# Interface mutations in an antibody Fv designed against a Pseudomonas DUF2442 protein

The target was a DUF2442 domain-containing protein from Pseudomonas, and the sequence used may represent a single domain of it. The site consisted of a β-strand and the helices and loops beside it.

Target sequence: MISKAKIKSVKPAPGKHALQVEFVNGKRYDVDLREHVRQFPALKPLEDLSLFATAQLGEWGFDVSWGDEIELAAVTLHRLALEQAGEVMPS

Starting Fv, heavy-chain and light-chain variable domains: VH: QVQLQESGPGLVKPSETLSLTCTVSGFLDPGSGIHWVRQAPGKGLEWLGVIYLILIKSYNTPFTSRLTISVDTSKNQFSLKLSSVTAADTAVYYCARSDLDYIWHWGQGTLVTVSS VL: EIVLTQSPDFQSVTPKEKVTITCRASQSVGSSLHWYQQKPDQSPKLLIKHASESMSGIPSRFSGSGSGTDFTLTINSLEAEDAATYYCQQWYTSPLTFGQGTKLEIK

Structure prediction before any mutation:
């Protein structure tokens, strides 16, 4: 039931396609999403930084959403956070 | 060789939840997406939403309150649940696979009829 | 939402004639426009990706052109097996959308 990828808080980084993410273990990461916004049509509306800034944490901390249409799982953000920070994924 | 197969009940009562499963064989990349598309009898194609294997989802706006798309990656099984159905939801439902930026592989489709 | 409007909705055609189907997008989709063929009681089949790139195994009589908002699917010498409904589909942004379809029948 408890997930290492559960998000405690999320804040869009001002002026760029990145999220400041704190996980329930207290660790904090800046997660860069520029490549994902460019690559996936599902995320393309988020090229608009004003829409990107509306990022909200899901009620249970297992996803981040933009409006009702776009969702990104916390486990994906966790993997990206570790990869971009050069940390080893626990298996 | 990629194959997709839809399964689920062909008849659903009004106000109930339509549930479908798409089983995908073959290799899936992290960037692969599974789309749900429906087609009412005699009508055109309507995109419902997508889930990518990296767990990015997007839904078509009219369906955001009723539609859930999900995946069980251990089984390569993708699910669609559409709540509070009416006769307007009668359609052939397809799952379809994209790699990169186009849909190439389609399931055969399954007809779901919403009737009392 | 990007609306795709096809023309014509329906056309009855004689074998060996050239057929042109158009698709107009409500805003630019660049080259992110695909064409599908759907025969009766079958799943859609991808013919052309990225406006003009034919998929493997598609007969050479099918070609696509255009960019931005105006796109064309051409069948240079229609065969009886080409009787189907044809859809354009944009891949530029979510939600992904299809044109309303163009039904071709053989005279």
């Amino acid at each position: 039931m408890i997930s290492k990828a559960k998000i405690k808080s999320v804040k869009p980084a001002p002026g760029k396609h990145a999220l400041q993410v704190e996980f329930v273990n207290g660790k904090r990461y800046d997660v860069d999403l520029r490549e994902h916004v460019r690559q996936f049509p599902a995320l393309k509306p988020l090229e608009d930084l004003s829409l990107f800034a509306t990022a909200q944490l899901g009620e249970w901390g297992f996803d981040v959403s933009w409006g009702d249409e776009i969702e990104l799982a916390a486990v994906t953000l966790h993997r990206l956070a570790l990869e971009q920070a050069g940390e080893v994924m626990p298996s | 060789q990629v194959q997709l197969q839809e399964s689920g009940p062909g008849l659903v009562k009004p106000s109930e939840t339509l549930s479908l499963t798409c089983t995908v064989s073959g290799f899936l990349d992290p960037g692969s997406g599974i789309h749900w598309v429906r087609q009412a009898p005699g009508k055109g194609l309507e995109w419902l939403g997508v889930i990518y294997l990296i767990l990015i989802k997007s839904y078509n706006t009219p369906f955001t309150s009723r539609l859930t798309i999900s995946v069980d990656t251990s089984k390569n099984q993708f699910s669609l649940k559409l709540s509070s159905v009416t006769a307007a939801d009668t359609a052939v439902y397809y799952c379809a696979r994209s790699d990169l930026d186009y849909i190439w592989h389609w399931g055969q489709g399954t007809l779901v009829t919403v009737s009392s | 939402e990007i609306v795709l409007t096809q023309s014509p909705d329906f056309q009855s055609v004689t074998p060996k004639e050239k057929v042109t189907i158009t698709c107009r997008a409500s805003q630019s989709v660049g080259s992110s426009l695909h064409w599908y063929q759907q025969k009766p009681d079958q799943s859609p089949k991808l013919l052309i990706k990225h406006a003009s790139e034919s998929m493997s195994g598609i007969p050479s009589r099918f070609s696509g052109s255009g960019s931005g908002t105006d796109f064309t699917l051409t069948i240079n010498s229609l065969e009886a097996e080409d009787a189907a409904t044809y859809y354009c589909q944009q891949w530029y942004t979510s939600p992904l959308t299809f044109g309303q379809g163009t039904k071709l029948e053989i005279k």

All structures and effects reported here were predicted by a structural model and, although plausible, have not been verified by experiment. Residues are numbered sequentially along each chain, not by an antibody numbering scheme.

In the starting design, the backbones of heavy-chain Leu55, Lys57 and Tyr59 in CDR-H2 were hydrogen-bonded to those of target Ala73, Glu71 and Glu69, respectively. Heavy-chain Tyr52, Ile54 and Ile56 gathered around target Phe40, while light-chain CDR-L3 met a helix carrying target Pro41, Ala42 and Lys44. Each design was compared with its parent sequence, the best one available at that point.

## Light-chain Tyr92Glu

Tyr92Glu was predicted to be strongly affinity-reducing. In the parent sequence, this CDR-L3 tyrosine lay against target Lys44, whereas the variant could not be placed on the target with confidence. Although glutamate could in principle form a salt bridge with lysine, the result suggested that the broad aromatic surface of tyrosine was the better partner for that long side chain. Tyrosine was retained.

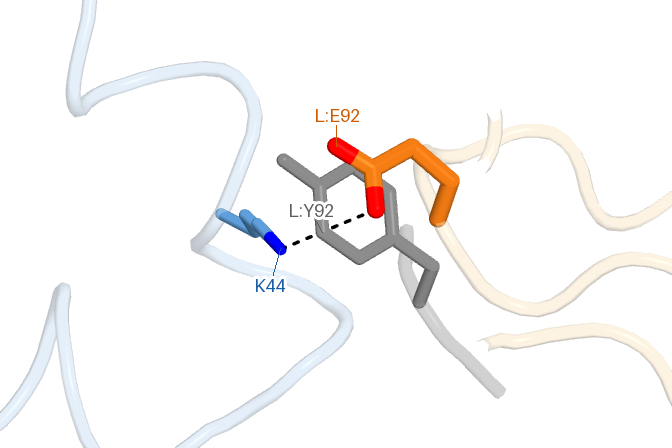
Light-chain Tyr92Glu beside target Lys44, with the old side chain in gray, the new one in orange and the target in blue. Only one of the repeated predictions is pictured each time, with dashes for its possible hydrogen bonds; the text counts only contacts that most of the models share.

## Heavy-chain Leu55Phe

Engineered into the parent sequence, Leu55Phe roughly preserved predicted binding. Both leucine and phenylalanine rested on target Ala73 and formed the backbone hydrogen bond with it. The position evidently had room for a larger hydrophobic group, but the ring found no additional partner, and the mutation was not carried forward.

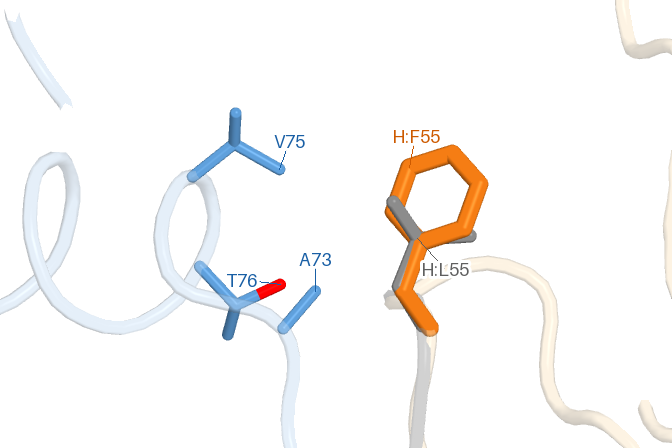
Heavy-chain Leu55Phe with target Ala73, Val75 and Thr76.

## Light-chain Ser94His

The affinity of the Ser94His variant was estimated to be lower than that of the parent sequence. The CDR-L3 serine had touched target Ala42 and shared a backbone hydrogen bond with target Pro41. With histidine, no reliable complex emerged, perhaps because the bulky, polar ring fitted poorly so close to the helix. The parent sequence was kept.

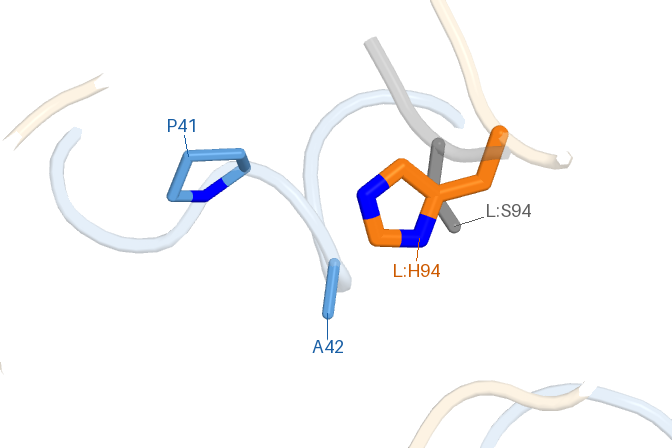
Light-chain Ser94His with target Pro41 and Ala42.

## Heavy-chain Ile56Val

When binding was modelled for Ile56Val, the result was a large loss relative to the parent sequence. The isoleucine had nestled among target Phe40, Leu43 and Leu72, a hydrophobic patch between helix and strand. Valine is only a methylene group smaller, yet the variant had no well-defined binding mode. This suggested that the side chain had to fill the patch as well as be nonpolar, and isoleucine stayed.

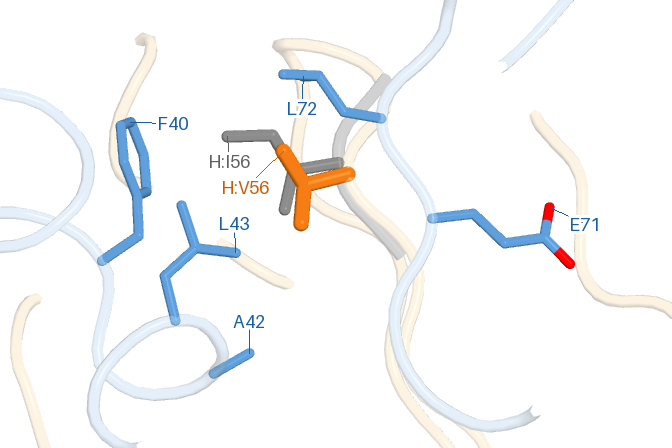
Heavy-chain Ile56Val among target Phe40, Ala42, Leu43, Glu71 and Leu72.

## Heavy-chain Lys57Val

In essence, Lys57Val left predicted binding where it was. The lysine had both packed against target Glu71 and paired with its backbone, while valine kept only the backbone hydrogen bond. The main chain therefore appeared to supply the important interaction, with no need for a positive charge. The mutation was not adopted.

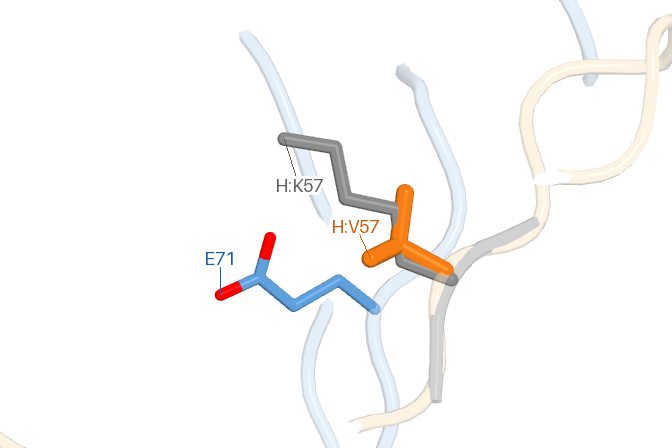
Heavy-chain Lys57Val beside target Glu71.

## Heavy-chain Ile56Lys

The binder was next changed by Ile56Lys, and a severe impairment of predicted binding followed. The isoleucine contacts with target Phe40, Leu43 and Leu72 gave way to a complex too uncertain to interpret. Burying a charge among nonpolar residues is costly, so this result, together with that for valine, implied a need for both hydrophobicity and fit. The parent sequence was unchanged.

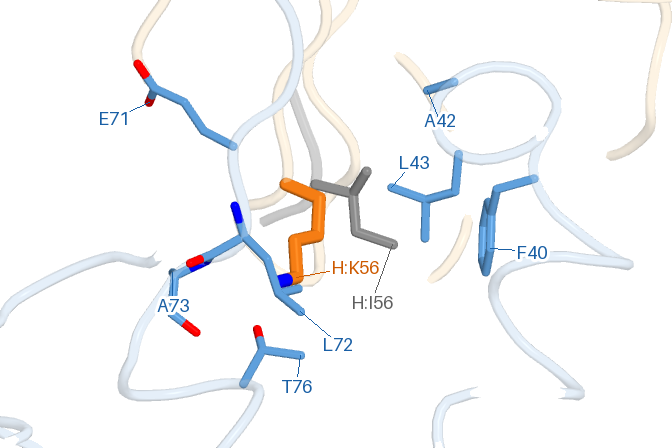
Heavy-chain Ile56Lys laid onto the parent pose, with target residues including Phe40, Leu43 and Leu72.

## Heavy-chain Leu55Val

The prediction classed Leu55Val as strongly affinity-reducing. Leucine had engaged target Ala73 through both packing and backbone pairing, but the valine variant found no dependable placement. Since phenylalanine had been tolerated, valine may have been too short, or its branching at the β-carbon may have crowded the paired backbones. Leucine was retained.

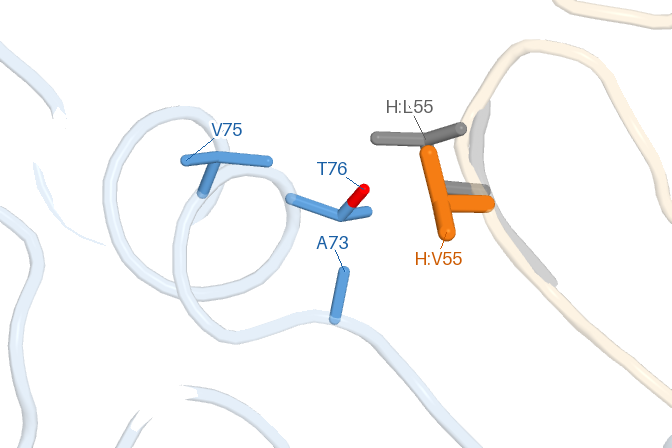
Heavy-chain Leu55Val with target Ala73, Val75 and Thr76.

## Heavy-chain Ser58Gly

Introduced into the parent sequence, Ser58Gly maintained about the same computed binding. The CDR-H2 serine had rested on target Ala42, whereas glycine only grazed target Ala42 and Glu69. Meanwhile, heavy-chain Thr61 in the framework gained packing against target Glu69. The serine hydroxyl seemed dispensable, although the new framework contact may have offset a small loss. Glycine was not carried forward.

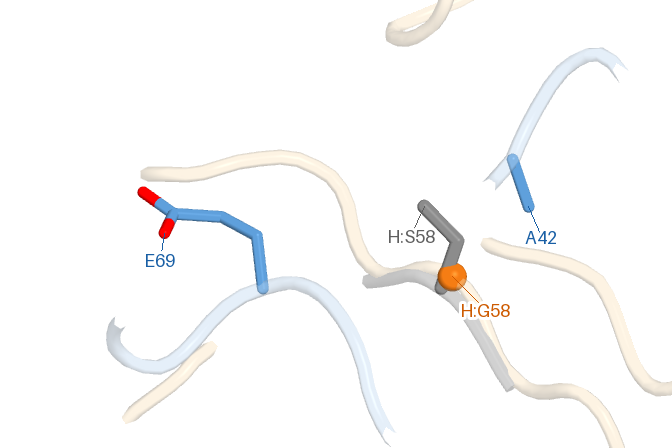
Heavy-chain Ser58Gly with target Ala42 and Glu69.

## Light-chain Ser94Val

The affinity of the Ser94Val variant was estimated to be far higher than that of the parent sequence. Valine kept the contact with target Ala42 and also reached target Pro45, although the backbone hydrogen bond that serine had made with target Pro41 was absent from this model. Alanine and proline present a nonpolar surface, which a compact hydrophobic side chain probably covered better than serine or histidine could. This design became the parent sequence.

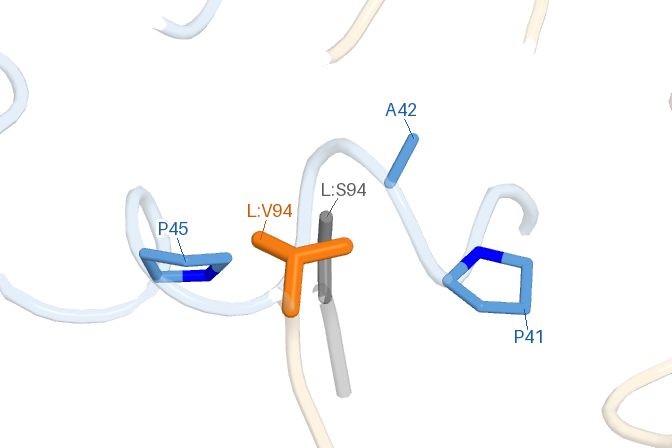
Light-chain Ser94Val with target Pro41, Ala42 and Pro45.

## Heavy-chain Ser58Lys

Binding was then computed for Ser58Lys, and the result was a large loss relative to the new parent sequence. There, the serine only brushed target Ala42, Glu69 and Ile70. The lysine variant yielded no trustworthy complex. Despite the nearby glutamate, the gap between helix and strand was presumably too narrow for a long, charged side chain, and the mutation was discarded.

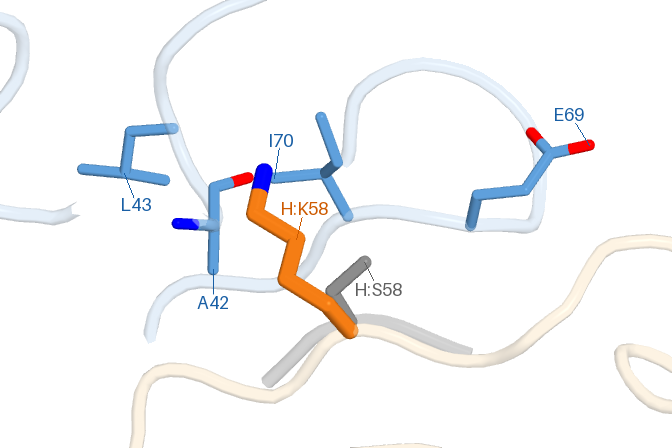
Heavy-chain Ser58Lys laid onto the parent pose, with target Ala42, Leu43, Glu69 and Ile70.

## Heavy-chain Pro30Leu

Put simply, Pro30Leu pushed predicted binding downward. Both proline and leucine at this CDR-H1 position made only marginal contact with target Phe40, and heavy-chain Ile54 even gained packing against target Thr76. The contacts thus did not explain the decline. Proline may have helped to hold the loop in shape, and it was retained.

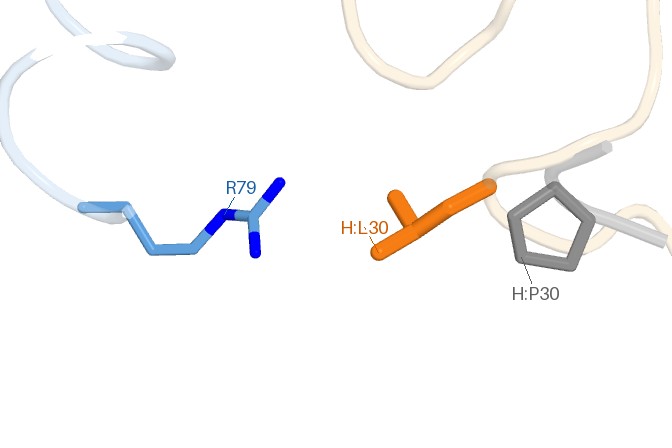
Heavy-chain Pro30Leu with target Arg79.

## Heavy-chain Ile54Asn

The binder was changed by Ile54Asn, with no appreciable net effect on modelled binding. Like isoleucine, the CDR-H2 asparagine lay against target Phe40 and made a backbone hydrogen bond to target Thr76. Elsewhere, heavy-chain Ser58 gained a hydrogen bond to the backbone of target Glu69 and light-chain Trp91 reached target Ala42, while heavy-chain Leu55 lost its backbone bond with target Ala73. These shifts may have cancelled out, and the parent sequence was kept.

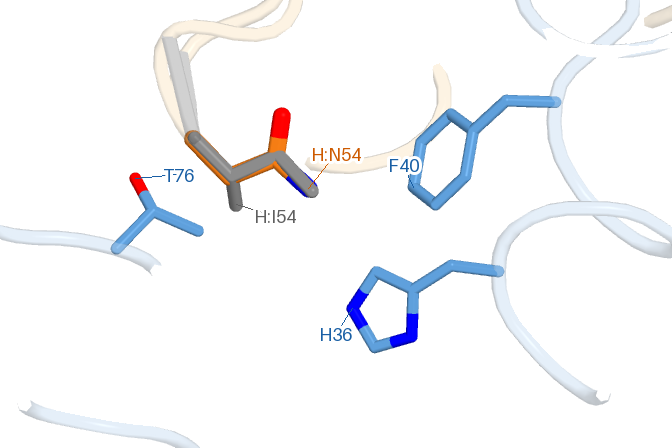
Heavy-chain Ile54Asn with target His36, Phe40 and Thr76.

## Heavy-chain Lys57Asp

Lys57Asp was classed as strongly affinity-reducing in the prediction. The lysine backbone had paired with target Glu71, but no confident arrangement was obtained with aspartate. Because valine had been tolerated earlier, loss of the positive charge was an unlikely explanation by itself. More probably, aspartate was repelled by this acidic stretch of the target, or its low β-strand propensity disturbed the pairing. Lysine stayed.

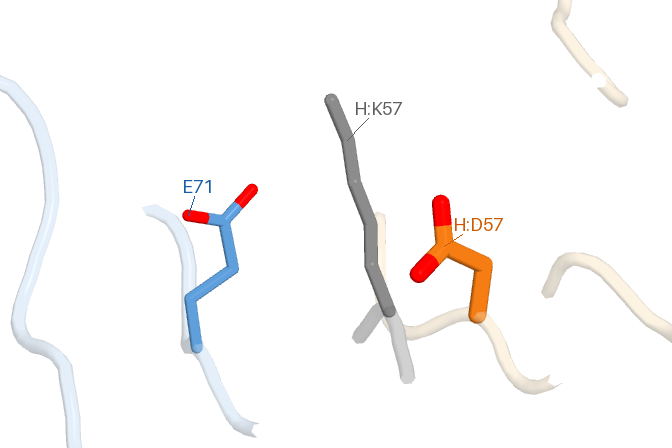
Heavy-chain Lys57Asp beside target Glu71.

## Heavy-chain Ser58Ala

Engineered into the parent sequence, Ser58Ala tightened predicted binding. Where serine had merely skimmed target Ala42, Glu69 and Ile70, alanine settled against Ala42, and light-chain Trp91 gained contact with the same target residue. A methyl group plausibly suited this confined space, offering nonpolar surface that glycine lacked without the hydroxyl of serine or the bulk of lysine. The mutation joined light-chain Ser94Val in the parent sequence.

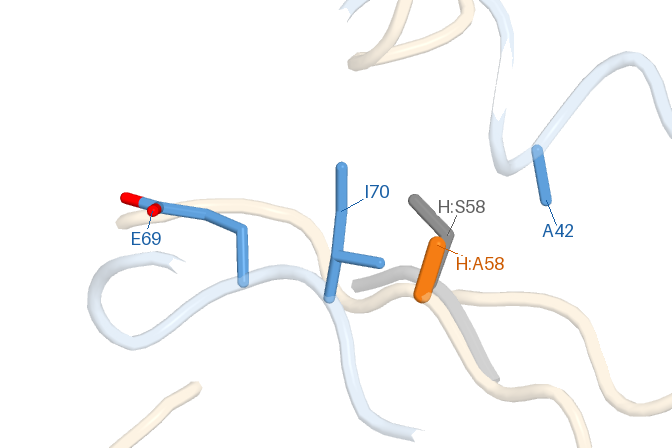
Heavy-chain Ser58Ala with target Ala42, Glu69 and Ile70.

## Light-chain Trp91Gly

The affinity of the Trp91Gly variant was estimated to be much higher than that of the parent sequence. The CDR-L3 tryptophan had leaned on target Pro41 and Ala42, whereas glycine scarcely reached Pro41. New packing appeared elsewhere, however: heavy-chain Lys57 met target Glu71, heavy-chain Leu100 in CDR-H3 met target Phe40, and light-chain Thr93 met target Lys44. Removing the indole, or making the loop more flexible, may have let both chains seat more closely. The mutation was carried forward.

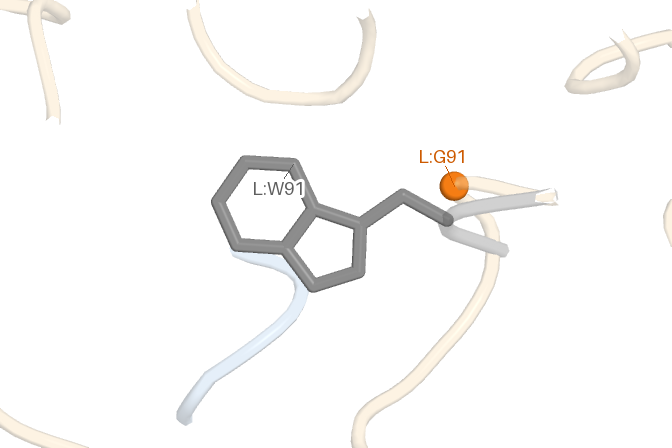
Light-chain Trp91Gly, with the previous binder laid onto the new pose and no target residue near enough to be drawn.

## The combined design

The best design overall combined heavy-chain Ser58Ala with light-chain Trp91Gly/Ser94Val. It was predicted to bind far better than the starting design, and its interface was modelled with confidence. In this complex, light-chain Val94 lay against target Pro41, Ala42 and Pro45, and the backbone hydrogen bond with Pro41 was present again.

Final Fv sequence: VH: QVQLQESGPGLVKPSETLSLTCTVSGFLDPGSGIHWVRQAPGKGLEWLGVIYLILIKAYNTPFTSRLTISVDTSKNQFSLKLSSVTAADTAVYYCARSDLDYIWHWGQGTLVTVSS VL: EIVLTQSPDFQSVTPKEKVTITCRASQSVGSSLHWYQQKPDQSPKLLIKHASESMSGIPSRFSGSGSGTDFTLTINSLEAEDAATYYCQQGYTVPLTFGQGTKLEIK

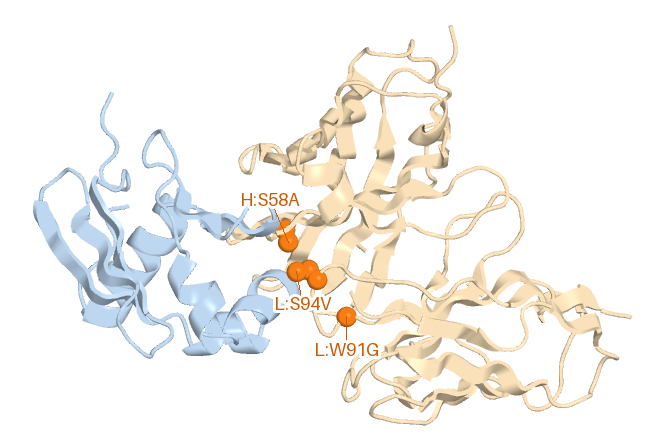
The whole final complex, with the target in pale blue, the binder in pale orange and the side chains that differ from the start as orange spheres.

## What the predictions favored at this site

Along the target strand, the predictions favored backbone pairing through heavy-chain positions 55, 57 and 59, flanked by heavy-chain Thr61 and Thr64 near target Glu69. Heavy-chain position 55 accepted leucine or phenylalanine but not valine, and position 57 accepted lysine or valine but not aspartate. At the hydrophobic patch around target Phe40 and Leu43, isoleucine was strongly preferred at heavy-chain position 56 over a shorter or charged residue. Heavy-chain position 54 tolerated a polar asparagine, while the peripheral position 30 did better with proline than with leucine.

Against the target helix, the predictions favored compact nonpolar side chains, namely alanine at heavy-chain position 58 and valine at light-chain position 94, where lysine and histidine, respectively, were residues to avoid. They also favored tyrosine over glutamate at light-chain position 92, facing target Lys44. At light-chain position 91 they preferred glycine to tryptophan, which suggested avoiding bulk there even when it makes contacts of its own.